# Fitting a nanobody to a DUF6950 family protein

A phenylalanine in a loop marks one edge of the site on the target, a DUF6950 family protein. Beside it lie strands and a helix that mix hydrophobic and charged side chains.

Target: MTGSLEDALRAHIEATGTTPCEWGKSDCTSFAAAWIETVHGRPVKRPRWKSKERAMALIKKRGSLLDLWSDVLGDFGLLRGMDGMVPEPGDVGLINTHLAGVVGGIFVKPHLFAWRGEPFGTRLMHIRSFEAFWSIR

Starting nanobody: EVQLQASGGGLVQPGGSLRLSCAASGITSSTWLLSWYRQAPGKQREVVATIDDRGDTDYQDSVEGRFTISRDMAKNTVYLQMNSLKPEDTAVYFCNAFLLEHLRYDYWGQGTQVTVSS

The two are predicted to dock like this:
Amino acid sequence: MTGSLEDALRAHIEATGTTPCEWGKSDCTSFAAAWIETVHGRPVKRPRWKSKERAMALIKKRGSLLDLWSDVLGDFGLLRGMDGMVPEPGDVGLINTHLAGVVGGIFVKPHLFAWRGEPFGTRLMHIRSFEAFWSIR
Amino acid sequence: EVQLQASGGGLVQPGGSLRLSCAASGITSSTWLLSWYRQAPGKQREVVATIDDRGDTDYQDSVEGRFTISRDMAKNTVYLQMNSLKPEDTAVYFCNAFLLEHLRYDYWGQGTQVTVSS
Repeated sequence: MTGSLEDALRAHIEATGTTPCEWGKSDCTSFAAAWIETVHGRPVKRPRWKSKERAMALIKKRGSLLDLWSDVLGDFGLLRGMDGMVPEPGDVGLINTHLAGVVGGIFVKPHLFAWRGEPFGTRLMHIRSFEAFWSIR
Repeated sequence: EVQLQASGGGLVQPGGSLRLSCAASGITSSTWLLSWYRQAPGKQREVVATIDDRGDTDYQDSVEGRFTISRDMAKNTVYLQMNSLKPEDTAVYFCNAFLLEHLRYDYWGQGTQVTVSS
């Protein structure tokens, strides 16, 4: 395997750097799901939505974005990180932001997070904490 | 080779202002972050402001509204305008670069001391 996980992650982030952030197509959940599918070569079964309003209704019905991601990623077979562990490059997870609330994305480093921000592109953000992460391996 | 040169620190009274500069060279990547970090005595180094290759900015909560990060592409320089300075802003400030093409590496400049004191 000459292409590293890091090379694939760089390519994934670059490929999404100029695309519109569209609910249901290229939002934060879709960004992480596409990454998981790239790494594992099989689909992530997950709820779909076509609007922000429908996404938020679905999340509320599940309880939270954490509950939704826990169900979906658990069913896929990803291990959730334990207390005291730090994410590794490529792991997916959830962080809490003051502006947008809880958002999903991909860890580039334990304290550097890639995520889909409106209106377009993939952004890198320094973080001090996370809500949860799941091993990409 | 990426090189970062930070300057502009000093002693200032509470409520005063300072402007830090970070001269950056050797950044050839199209995707990057330039950040200001600070480290107060006895504290861990923390990010205070970030600007990316698209001009998007992000700030630590404690400095938002008081600090402004900006860039001059012609001079390859990033600035941190620090207004309404408080004693708790006292720290050594560092310039940092992250390049997506060098995902495993961070690049650091030398620190510049900021002291806010009567």

All structures and binding effects here are predicted by computation, not measured. Numbering runs sequentially along each chain, without an antibody scheme. Each variant mutates the incumbent, the best nanobody so far.

## R54->D

In CDR2, R54 rests against that phenylalanine, target F120, and hydrogen-bonds to the target's G17 backbone. With aspartate, the modelled interaction gets far weaker. No reliable binding geometry emerges, perhaps because the short acid cannot cover the loop.

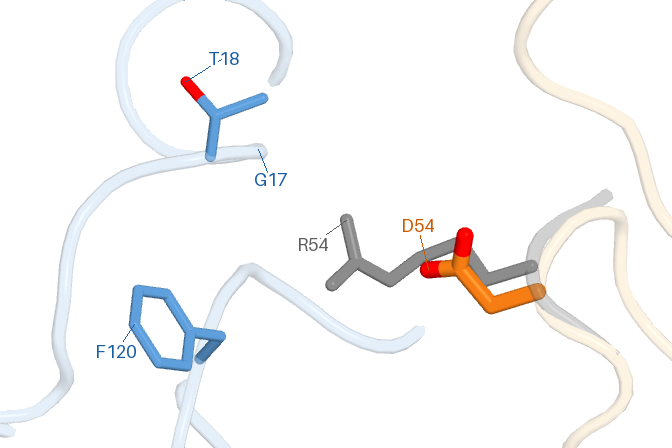
R54->D near target G17 and F120, with the old side chain gray, the new one orange and target residues blue. The close-ups each come from a single predicted structure, whose polar contacts are dashed; a bond that most other predictions lack is treated as absent in the text.

## L103->F

CDR3's L103 touches target E6 and V108. Phenylalanine leaves the modelled interaction about the same, and the starting design stays. The ring also reaches target L9 and R10, but binder L33 loses target L124, possibly offsetting the gain.

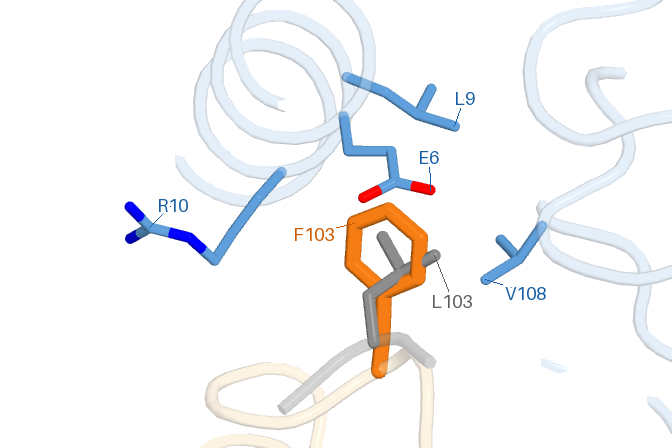
L103->F beside target E6, L9, R10 and V108.

## D52->N + D56->E + L100->I

In CDR2, D52 has no steady partner and D56 forms a salt bridge with target R123. CDR3's L100 lies on target helix residues R10, I13 and E14. The modelled interaction gets stronger, making this variant the incumbent.

N52 now hydrogen-bonds to the target's L124 backbone, E56 keeps the bridge while packing against R123, and I100 retains the helix contacts. Among other shifts, binder D58 pairs with target R128. The backbone bond plausibly helps, but no mutation is tested alone.

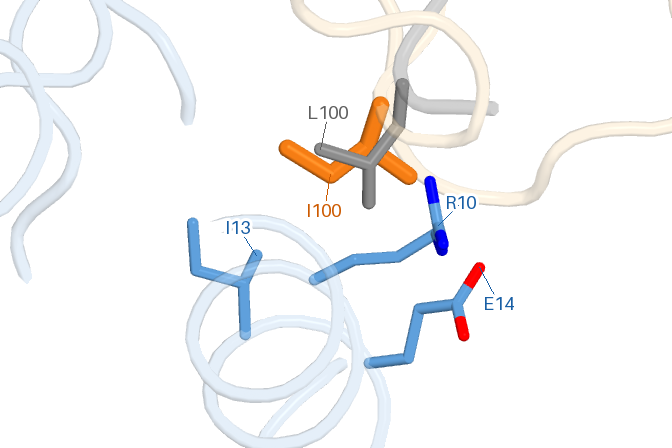
L100->I against target R10, I13 and E14.

## F98->Y

CDR3's F98 nestles among target V108, K109, L112 and L124. Adding a hydroxyl makes little difference to the modelled interaction, so F98 stays. Tyrosine keeps only K109 and L112, and binder D106 loses its bridge to K109. New packing by binder L33 and L103 may compensate.

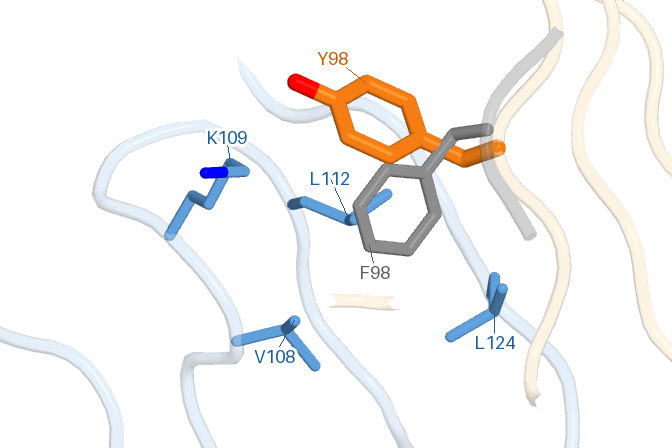
F98->Y among target V108, K109, L112 and L124.

## R54->Y

The incumbent's R54 touches target F120 and bonds to the backbones of G17 and T122. Tyrosine strengthens the modelled interaction and is carried forward. It packs against target F120, G121 and R123 and hydrogen-bonds to the G121 backbone. Considered alongside aspartate, this suggests that the loop rewards reach and packing surface without requiring positive charge.

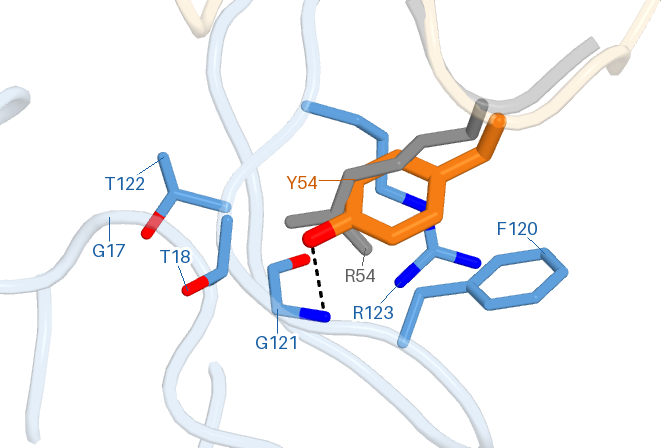
R54->Y beside target G17, F120, G121, T122 and R123.

## E56->M + D58->W + L103->W

Binder E56 and D58 pair with target R123 and R128, while L103 touches target E6 and R10. The modelled interaction becomes much weaker, and the incumbent stands. M56 meets target W115 and R123, W58 meets H126 and R128, and W103 meets E6, L9 and V108. This packing probably cannot repay the lost salt bridges, even though binder D61 picks up R128.

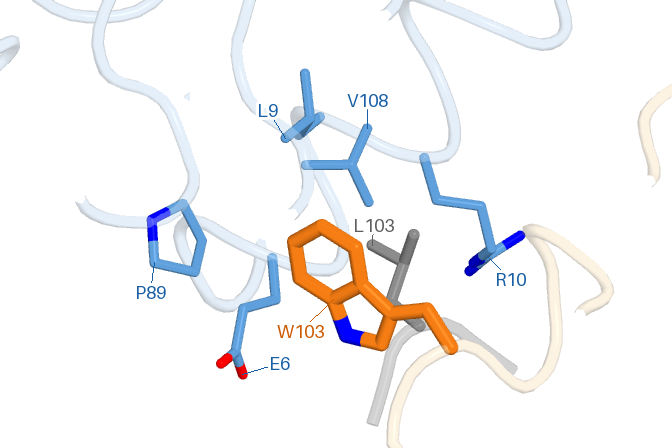
L103->W near target E6, L9, R10 and V108.

## N52->T

Binder N52 hydrogen-bonds to the target's L124 backbone. With threonine, the modelled interaction is far weaker, so asparagine remains. T52 only grazes L124, and binder Y54 takes over the backbone bond, abandoning target F120 and G121. Asparagine thus appears both to secure the strand and to keep Y54 on the loop.

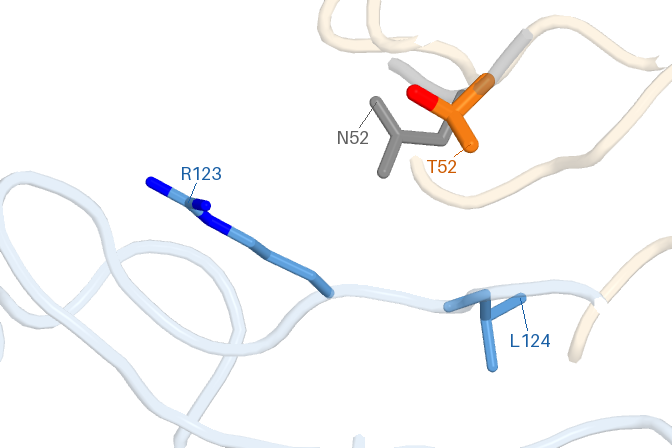
N52->T beside target R123 and L124.

## Y54->F + E56->Y + I100->H

Binder Y54 bonds to target G121, E56 pairs with target R123, and I100 covers the target helix. Together the mutations weaken the modelled interaction sharply and are dropped. The complex cannot be placed with confidence. Losing the hydroxyl, the acid or the aliphatic packing could each contribute.

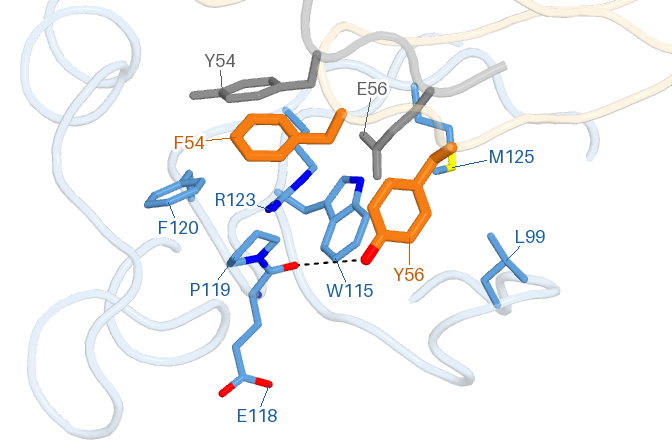
Y54->F + E56->Y near target W115, F120 and R123.

## D58->E

Binder D58 forms a salt bridge with target R128. Lengthening the acid leaves the modelled interaction essentially unchanged, and D58 is retained. E58 lies against target M125 while binder D61 pairs with R128, suggesting that a neighboring acid can fill this role.

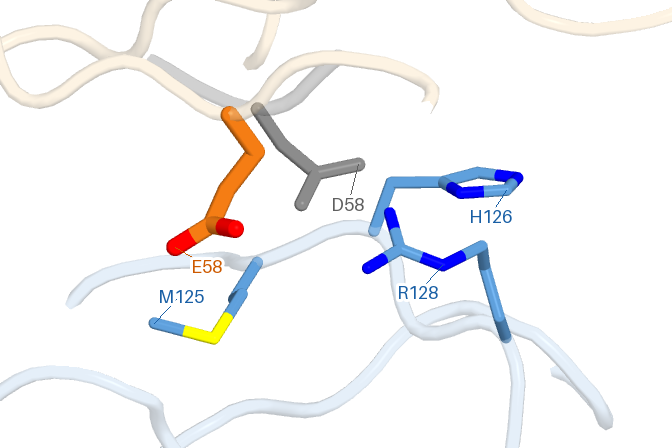
D58->E near target M125, H126 and R128.

## N52->L + L103->V

Binder N52 holds the target's L124 backbone, and L103 touches target E6 and R10. A far weaker modelled interaction leaves the incumbent in place. There is no dependable geometry to inspect. Leucine's side chain cannot hydrogen-bond, which fits the threonine result, although the smaller valine may also cost packing.

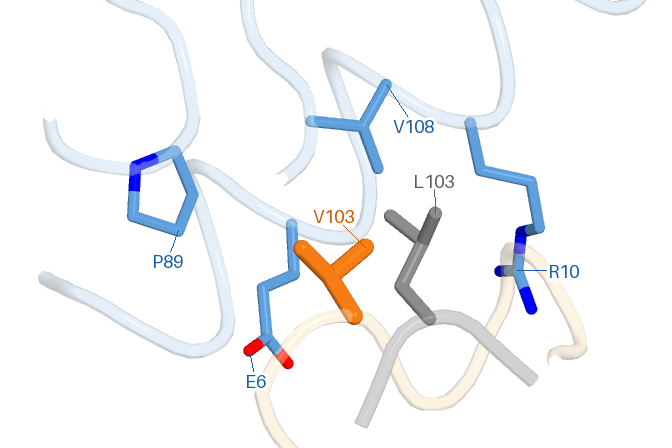
L103->V near target E6, R10 and V108.

## T31->I + E56->R

CDR1's T31 touches target L124, while E56 contacts target F120 and pairs with R123. The modelled interaction gets much weaker, and neither mutation is kept. I31 adds contacts with target I13 and E14, but R56 puts positive charge beside R123, and binder Y54 loses its backbone bond. Repulsion is the likeliest cause.

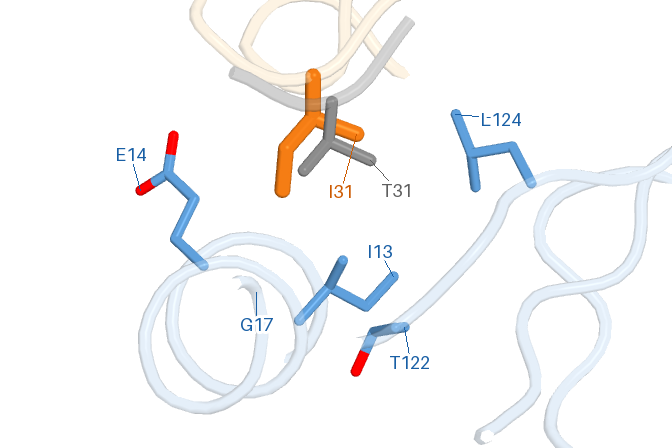
T31->I near target I13, E14 and L124.

## T31->M + N52->V + R104->E

Binder T31 and N52 both contact target L124, and CDR3's R104 pairs with target E6. This variant greatly weakens the modelled interaction and is set aside. M31 gains target I13 and T122, but V52 scarcely reaches L124, and binder Y54 again leaves the loop. E104 meanwhile faces the like-charged E6. Either the missing backbone bond or the charge reversal could dominate.

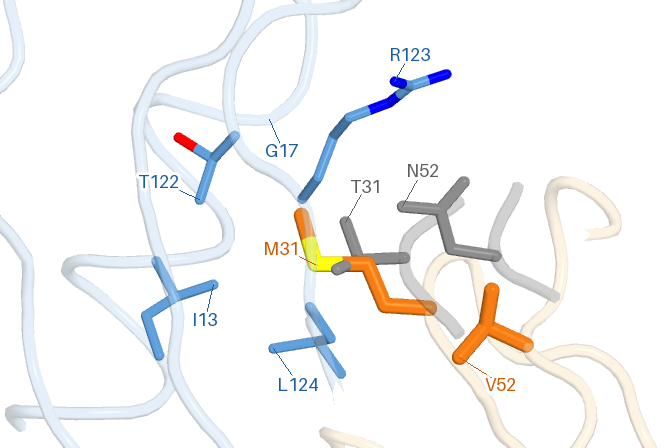
T31->M + N52->V near target I13, T122 and L124.

## T31->F + E101->R

Binder T31 touches target L124, while CDR3's E101 sits near another acid, target E14. The modelled interaction strengthens, and both mutations enter the incumbent.

F31 spreads across target I13, E14, G17 and T122, and binder I100 gains target V108 and L124 while losing E14. R101 forms a salt bridge with E14, despite lying near target R10. Broader packing and relief of the acid pairing probably help, though their shares cannot be separated.

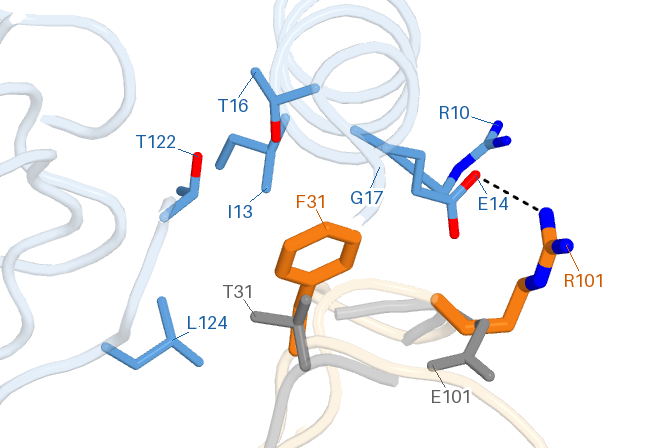
T31->F + E101->R among target R10, I13, E14, G17 and T122.

## L103->M + R104->S

Binder L103 touches target E6 and R10, while R104 bonds to target S4 and bridges to E6 and D7. The modelled interaction holds about level, so the incumbent stays. M103 adds target L9, and S104 bonds to E6 through its own backbone. The arginine's bridges seem dispensable, at least alongside methionine.

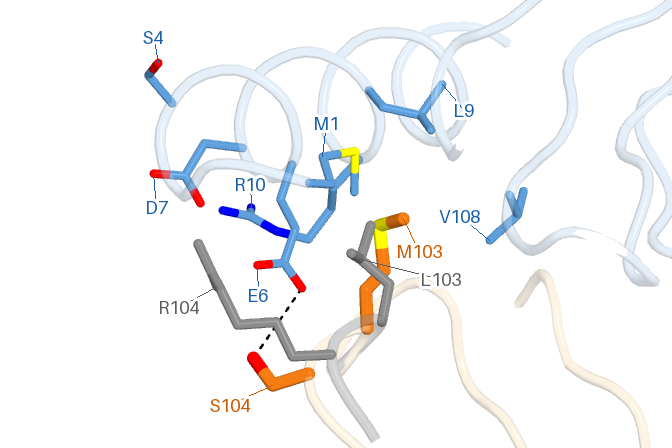
L103->M + R104->S near target S4, E6, D7, L9 and R10.

## N52->K + E56->V

Binder N52 and E56 hold adjacent target strand residues, L124 and R123. Replacing both makes the modelled interaction far weaker, and the variant is discarded. No trustworthy arrangement is predicted, plausibly because the amide and acid serving this strand disappear together.

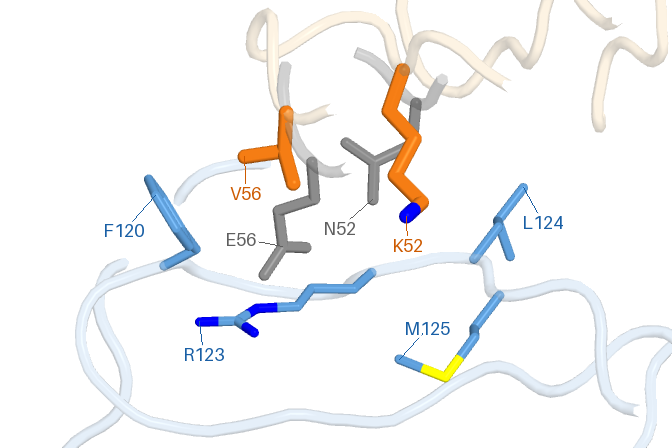
N52->K + E56->V near target F120, R123 and L124.

## What the target wants

The best design carries T31->F + D52->N + R54->Y + D56->E + L100->I + E101->R. Its interface is confidently predicted, and its modelled interaction is far stronger than at the start.

Final nanobody: EVQLQASGGGLVQPGGSLRLSCAASGITSSFWLLSWYRQAPGKQREVVATINDYGETDYQDSVEGRFTISRDMAKNTVYLQMNSLKPEDTAVYFCNAFLIRHLRYDYWGQGTQVTVSS

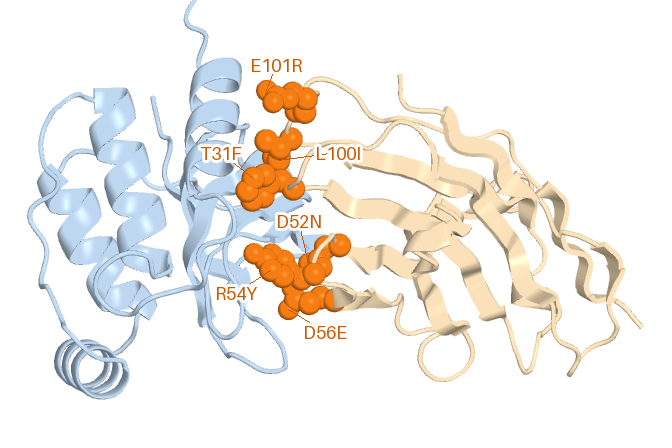
The final complex, with the target pale blue, the binder pale orange and mutated side chains as orange spheres.

The predictions favor precise polar chemistry in CDR2: an amide at 52 for the target's L124 backbone, tyrosine at 54 for its F120 loop, and an acid at 56 for its R123. Single mutations support the first two choices, while the third rests on combinations.

They also favor hydrophobic binder residues at 31, 98 and 100, covering target I13, V108, L112 and L124, and arginine at 101 opposite target E14, although F31 and R101 are only tested together. Binder positions 58, 98 and 103 tolerate similar side chains without predicted gain.

The changes to avoid, by these predictions, are replacing N52, putting a short acid at 54, trading CDR2's acids for hydrophobic bulk, and placing like charges against target R123 or E6.